A small protein made of helices and glycine-rich loops poses a mixed chemical problem. A binder has to cover greasy side chains while replacing the hydrogen bonds that nearby polar groups make with water. The target here is a bacterial DNA binding domain-containing protein of the excisionase family, and the binder is a nanobody.

Target sequence: MDKTTHCFNVAEVSEQTGLSISLVRKLTRKDEIPHIKIGRRILYPADALVGWLNKNTVGGTTPDKGGAANG

Starting nanobody: QVQLVESGGALVQPGGSLRLSCAASGFTISRYFMRWYRQAPGKEREWVAGIIGRRLPPSYEDSVKGRFTISRDDARNTVYLQMNSLKPEDTAVYYCAATRFDSSSIIEAKQYWGQGTQVTVSS

The two are predicted to dock like this:
């Protein structure tokens, strides 16, 4: 697994994360989501994607937001 | 009516093991980014581990790699955190969080939190 990156295409990213295909493409166009360009193909390394999701998810920093945390 | 309920927190000796559970209701965990966070007294909450999808690898904060394992059981709609080789520095309230990414924006993704379960590692 080290050095060998399992990569997803845009549809697989959408399926695994719930992000829409159009949002993933927008994030890719803005160079905000980890990806590799090989010719016209765009691939998304799985390890980098999960790390990126964790760092960039909005409510990940506050346990007292929304009703669930203060139940 | 999304709800997350953590359980399994306890007082354990250093070197011990504990398994935390996070049972979800009101949604199926398979489409959610499920994460564990912890917060020690007087400290900021910190991320511990995360799991999303069936084909993406779980991820861990460096200080828990090799000691903690996050897993999921879709049939029970539950996420687990297996904690081995516990240290006093692991003492904290552990929170489960679920994030569903909106199809249109990751920045505005809805996130739900559990109430937390106390883990205390002390001899």

All structures and effects on binding described here are computed, not measured. Each mutant is made from the template, the best design so far. Residues are numbered sequentially along each chain, not by an antibody scheme, and mutations are always in the binder, whose variable loops are CDR1, CDR2 and CDR3.

## Mutant 1

Problem: The starting nanobody has no reliable modelled position on the target, so its contacts are unknown. What do I52Y in CDR2 and S103D in CDR3 do?

Solution: Predicted binding is about the same, and the template stays. Adding a ring and a negative charge leaves the placement unresolved.

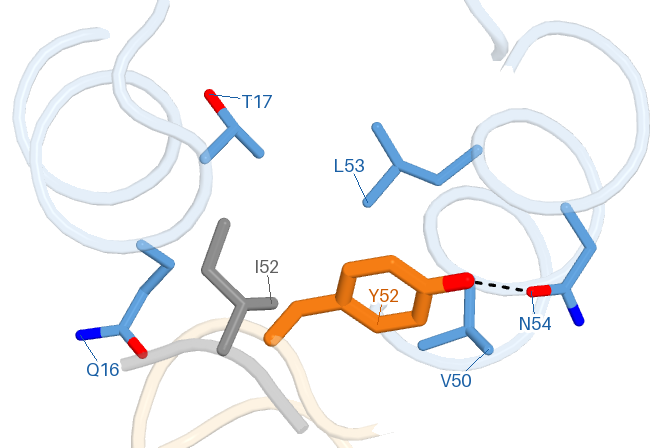
I52Y near target Q16, T17, V50, L53 and N54, with the old side chain gray, the new one orange and target residues blue. The close-ups each come from a single predicted structure, whose polar contacts are dashed; a bond that most other predictions lack is treated as absent in the text.

## Mutant 2

Problem: How does G53E, which gives a CDR2 glycine an acidic side chain, fare?

Solution: It scores below the template and is dropped. The loop may need glycine's flexibility or small size, but no dependable structure shows this.

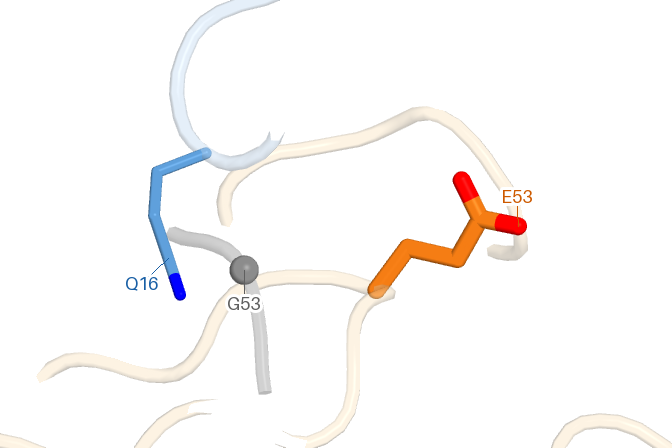
G53E beside target Q16.

## Mutant 3

Problem: What happens when R35S replaces a long, positive CDR1 side chain with a small polar one?

Solution: The mutation is predicted to diminish binding and is not kept. With the complex still undefined, contacts cannot explain why.

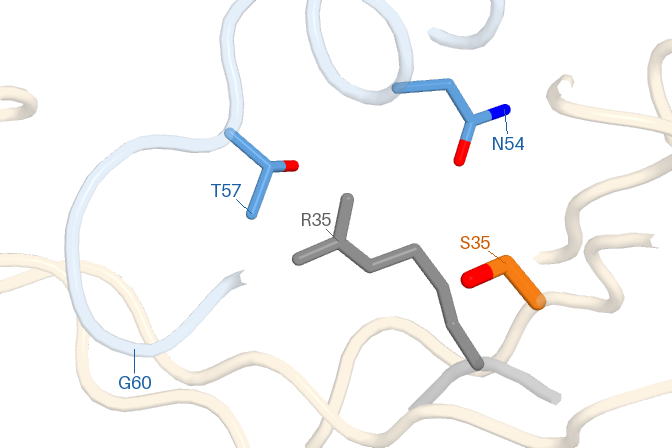
R35S near target N54, T57 and G60.

## Mutant 4

Problem: T99V swaps a hydroxyl for a methyl in CDR3. What does it do alongside S103D?

Solution: Expected affinity hardly moves. The placement remains uncertain, and the starting design is still the template.

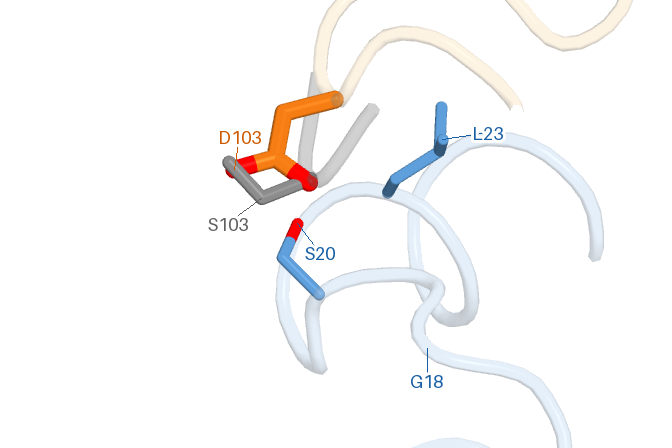
S103D near target G18, S20 and L23.

## Mutant 5

Problem: What if I52Y comes with two CDR3 mutations, F101S and I107Y?

Solution: The result is a predicted gain, and all three enter the template. A defined complex now appears. Binder Y52 rests against target V50 and N54 and hydrogen-bonds to the latter, while binder S101 contacts target L19. Binder Y107 hydrogen-bonds to target E32 and lies against N56. Tyrosine's ring and hydroxyl plausibly suit these partly polar patches, but no single mutation can take the credit.

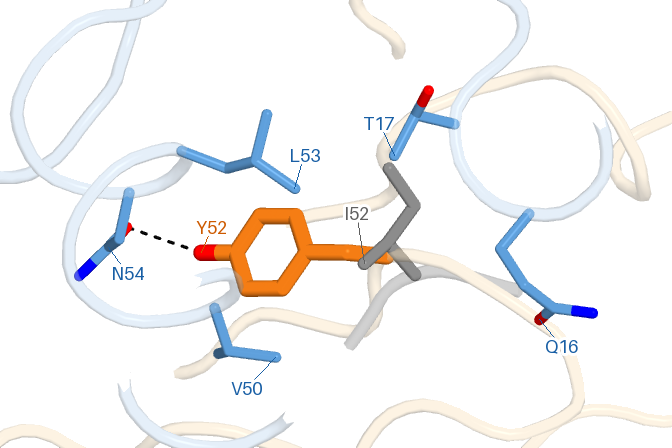
I52Y among target Q16, T17, V50, L53 and N54.

## Mutant 6

Problem: Binder R35 hydrogen-bonds to target T57 and the backbone of V58 and G59, and binder Y107 engages target E32 and N56. What follows from R35N with Y107P?

Solution: The pair is predicted to impair binding and is discarded. The complex loses definition, perhaps because asparagine lacks arginine's reach, or because proline removes a hydroxyl and constrains CDR3.

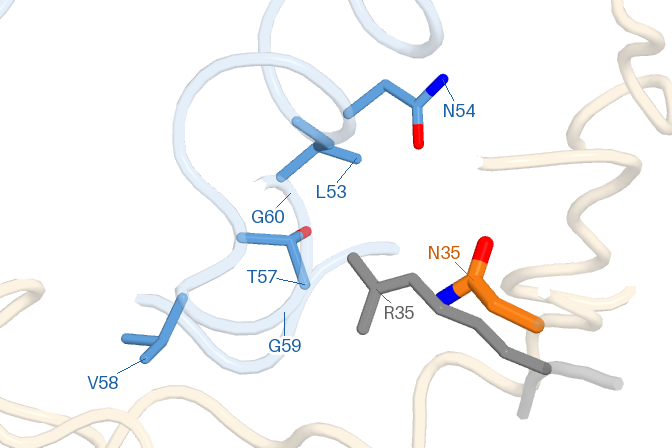
R35N near target N54, T57, V58, G59 and G60.

## Mutant 7

Problem: Binder S101 sits against target L19. What is the effect of enlarging it with S101Y?

Solution: The mutant scores about level with the template, which stays. The nanobody shifts, and Y101 meets target V58. Binder S59 and S103 gain hydrogen bonds to target N54 and S20, while binder R35 loses those to target T57 and V58. These exchanges may roughly cancel.

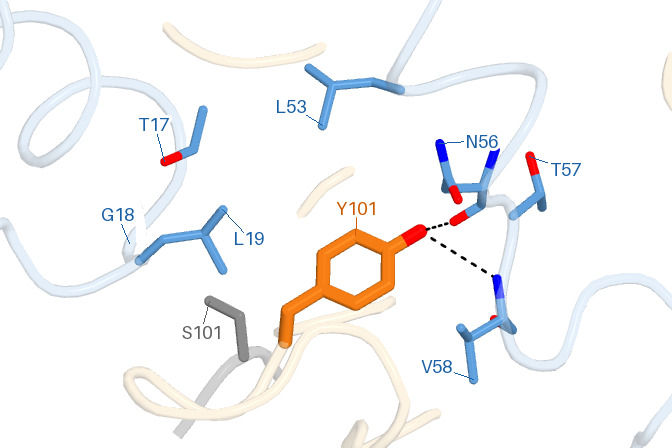
S101Y near target T17, L19, L53, T57 and V58.

## Mutant 8

Problem: Binder T99 touches target V58 and hydrogen-bonds to its backbone, whereas binder D102 has no lasting partner. How do T99V and D102S fare?

Solution: Together they are expected to enhance affinity, and both are carried forward. V99 only grazes target V58, as S102 does target L23. Elsewhere, binder Y52 gains contact with target L53 and the N54 backbone, and binder G53 pairs backbone to backbone with target Q16, though some contacts with target G59 lapse. The benefit may be indirect, through better seating of CDR2.

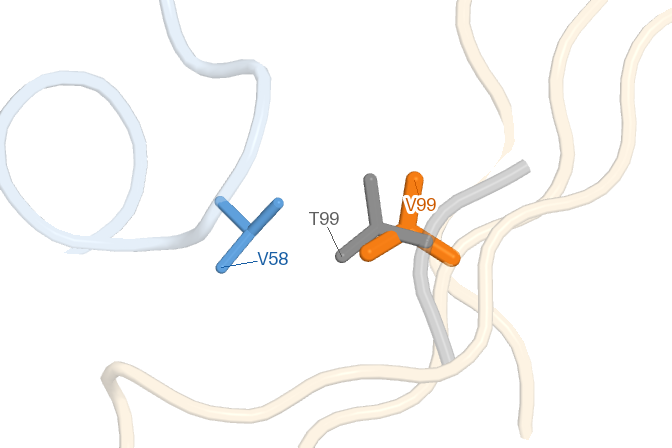
T99V beside target V58.

## Mutant 9

Problem: Binder R54 and R55 make backbone hydrogen bonds to target Q16, as binder S103 does to target S20. R55 also lies along target F8 and Q16 and forms a salt bridge with E12. What do R54Y, R55K and S103Q do?

Solution: They bring a predicted loss and are set aside. The bonds to Q16 survive and Q103 bonds to S20, but K55 makes no salt bridge. That missing charge pair is one plausible cause.

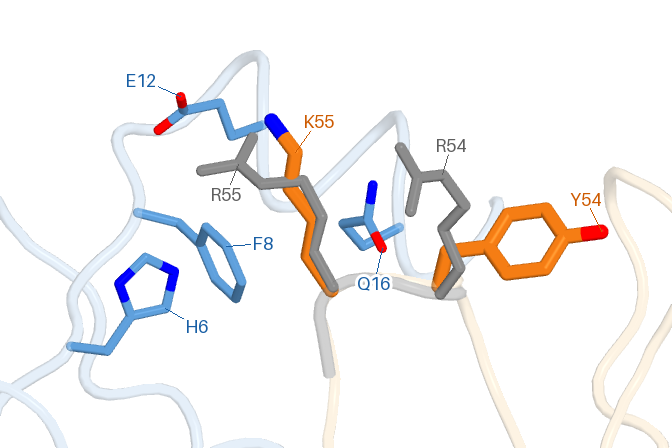
R55K and R54Y near target H6, F8, E12 and Q16.

## Mutant 10

Problem: Binder R55 engages target F8, E12 and Q16, while binder S104 brushes target L23 and K26. What comes of R55G with S104F?

Solution: This mutant scores below the template and is dropped. G55 keeps only the backbone bond to Q16, F104 finds no stable partner, and binder G53 loses its bond to Q16. The arginine side chain may help hold the surrounding loop in place.

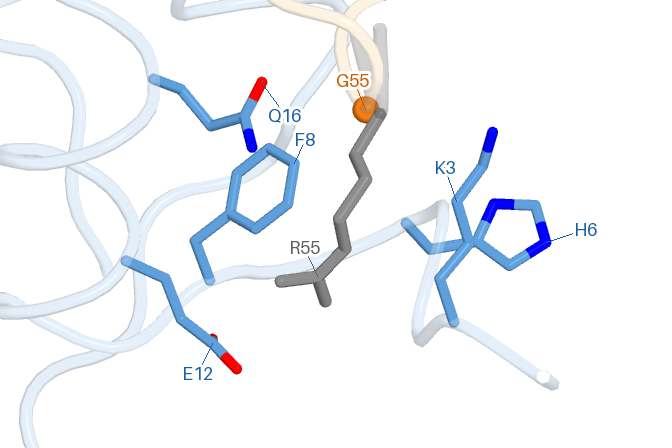
R55G near target K3, H6, F8, E12 and Q16.

## Mutant 11

Problem: Binder I106 nestles against target L19 and W52. What happens when I106M accompanies R55T, which replaces the partner of target E12?

Solution: A large predicted loss rules the pair out, and the nanobody can no longer be placed reliably. Threonine cannot form the salt bridge, and flexible methionine may fit less well than branched isoleucine. Either could contribute.

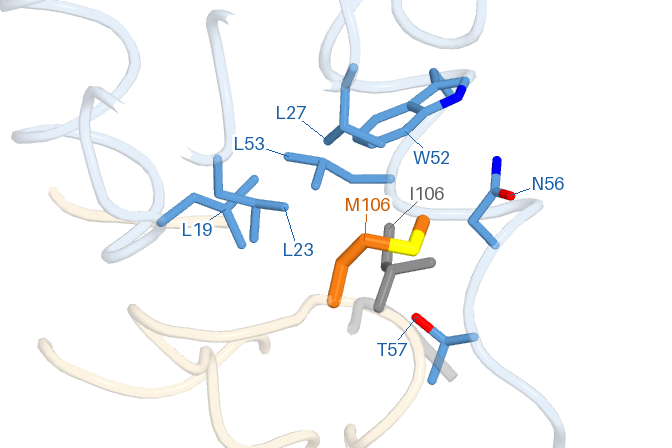
I106M among target L19, L23, L27, W52 and L53.

## Mutant 12

Problem: Binder S103 bonds through its backbone to target S20, and binder I106 covers target L19 and W52. How do S103G and I106E fare?

Solution: They are expected to reduce affinity sharply and are not kept. No dependable complex remains. Burying a charge against leucine and tryptophan is probably costly, and glycine may also loosen the loop.

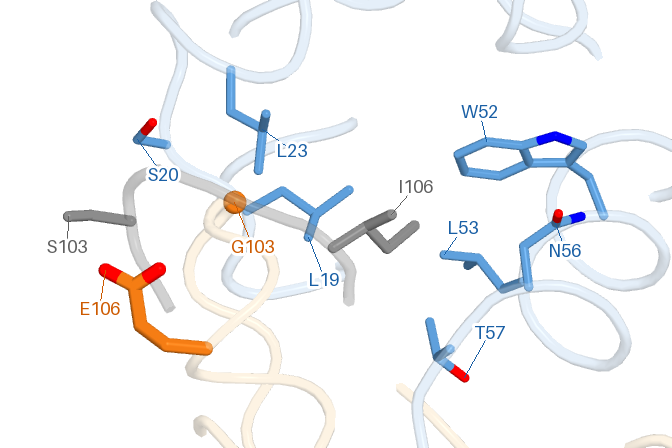
I106E and S103G, laid onto the template's pose, near target L19, S20, L23 and W52.

## Mutant 13

Problem: Binder Y52 rests on target V50 and L53 and hydrogen-bonds to N54. What does Y52D do alone?

Solution: It is predicted to impair binding severely, so tyrosine stays. The placement becomes uncertain, probably because short, charged aspartate cannot cover the nonpolar helix face as the ring does.

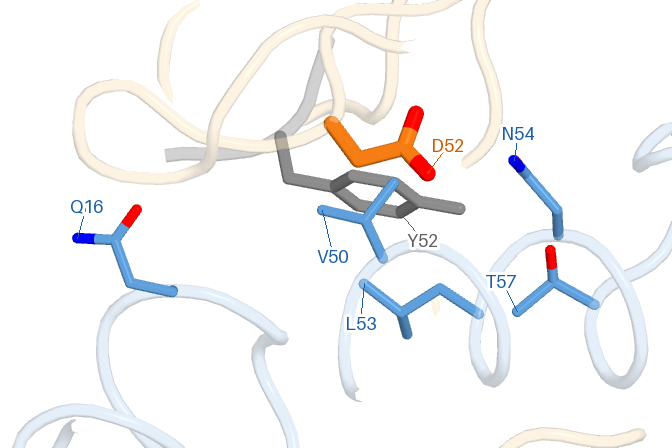
Y52D near target Q16, V50, L53, N54 and T57.

## Mutant 14

Problem: Binder L56 fits among target F8, Q16, A46, L49 and V50, while binder S102 skims target L23. What follows from L56V and S102Y?

Solution: The mutant scores far below the template and is discarded, with no clear binding position. Valine may be too short to fill leucine's place, or tyrosine may crowd CDR3.

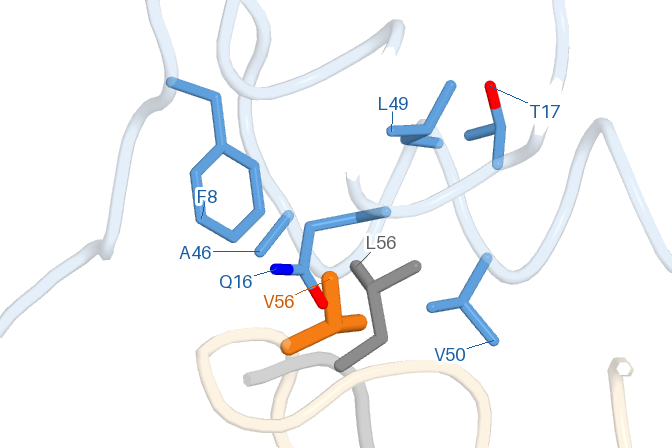
L56V among target F8, Q16, A46, L49 and V50.

## Mutant 15

Problem: Binder S59 in CDR2 hydrogen-bonds to target N54, and binder S101 lightly touches target L19 and T57. What do S59R and S101N do?

Solution: The pair is predicted to diminish binding, leaving the template unchanged. R59 trades the N54 bond for contact with target V50, while N101 meets L19 and bonds to the target T17 backbone. Binder R35, Y52 and G53 all lose hydrogen bonds, which may outweigh the additions.

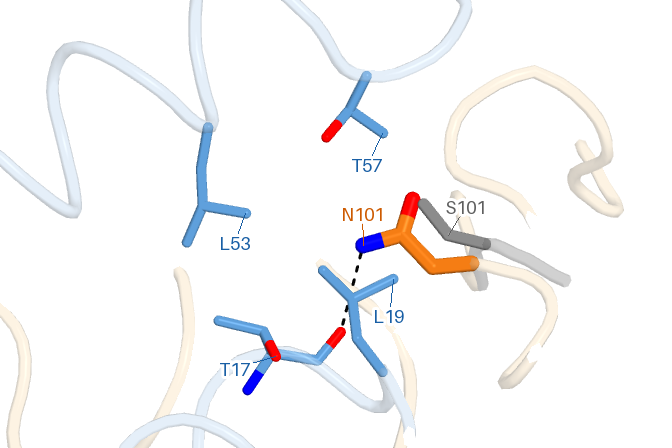
S101N near target T17, L19, L53 and T57.

## Mutant 16

Problem: Binder S103 makes a backbone hydrogen bond to target S20. What does S103D do by itself in this template?

Solution: It is predicted to boost binding and joins the template. D103 keeps the bond and also presses against S20. Aspartate may suit this spot near the start of a helix, where negative charge is often favorable. Mutants 1 and 4 include it without a predicted gain, so the benefit may require an already seated interface.

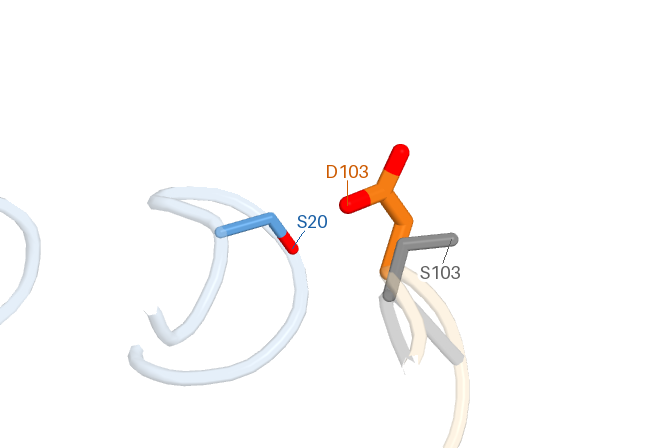
S103D beside target S20.

## Mutant 17

Problem: Binder F33 in CDR1 lies on target T57, binder S101 grazes target L19 and T57, and binder D103 holds target S20. What comes of F33S, S101W and D103I?

Solution: The predicted loss is large, and none is kept. Without a reliable complex, the cause could be the lost ring, tryptophan's bulk, the missing aspartate or a combination.

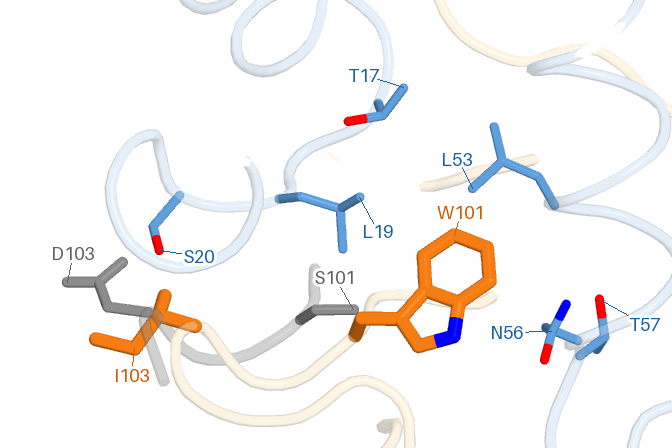
S101W and D103I near target T17, L19, S20, L53 and T57.

## Mutant 18

Problem: Binder L56 sits between target F8 and V50, binder S104 makes a backbone bond to target K26, and binder I106 contacts target L19 and W52. How do L56V, S104D and I106Q fare?

Solution: They are expected to reduce affinity greatly and are dropped. The placement is again unresolved. Shrinking one hydrophobic contact and making another polar is a likely cause, though S104D cannot be excluded.

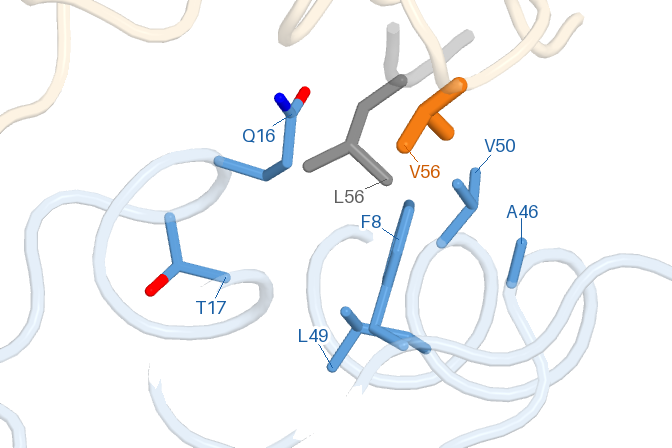
L56V near target F8, Q16, T17, A46, L49 and V50.

## Mutant 19

Problem: Binder F33 touches target T57, and binder R35 hydrogen-bonds to target T57 and the V58 backbone. What happens with F33R and R35G?

Solution: The mutant scores above the template and replaces it. R33 hydrogen-bonds to target N54 and the G59 backbone, while G35 has no lasting contact. Binder Y52 gives up target V50 and its bonds to N54 but gains T17, and binder R31 reaches target E15. Since both earlier mutants lacking R35 bring predicted losses, R33 may be taking over its role.

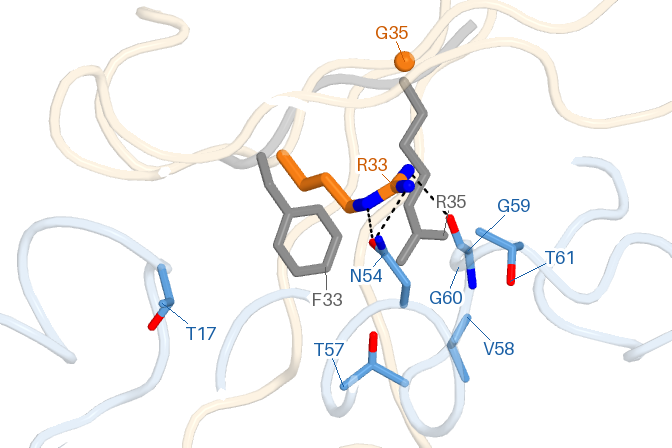
F33R and R35G near target N54, T57, V58, G59 and G60.

## What the target wants

Mutant 19 is the overall best, carrying F33R, R35G, I52Y, T99V, F101S, D102S, S103D and I107Y. It scores far above the start, and its interface is predicted with moderate confidence.

Final nanobody: QVQLVESGGALVQPGGSLRLSCAASGFTISRYRMGWYRQAPGKEREWVAGIYGRRLPPSYEDSVKGRFTISRDDARNTVYLQMNSLKPEDTAVYYCAAVRSSDSSIYEAKQYWGQGTQVTVSS

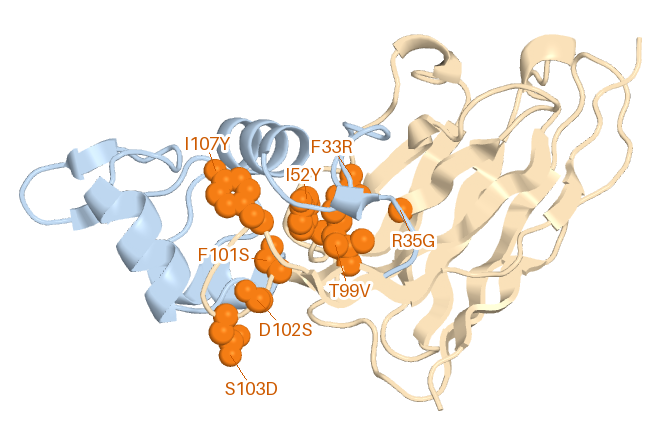
The final complex, with the target pale blue, the binder pale orange and side chains that differ from the start as orange spheres.

The predictions favor hydrophobic anchors on the target's helices: binder Y52 against target T17 and L53, binder L56 among target F8, A46 and V50, and binder I106 against target W52. Only Y52 is tested alone, but every mutant that alters L56 or I106 has a large predicted loss.

Around these anchors, they favor well-placed polar groups. Binder R55 pairs with target E12, the CDR2 backbone around G53 holds target Q16, binder D103 meets target S20, and binder S59 bonds to target N54. A CDR1 arginine, best as R33 with G35, reaches the target loop around G59. Serine suffices at binder positions 101 and 102, where no mutant with a larger replacement brings a predicted gain.

The predictions argue against shortening the anchors or making them charged, giving up the R55 salt bridge, putting glutamate at binder position 53, or removing R35 without supplying another arginine nearby.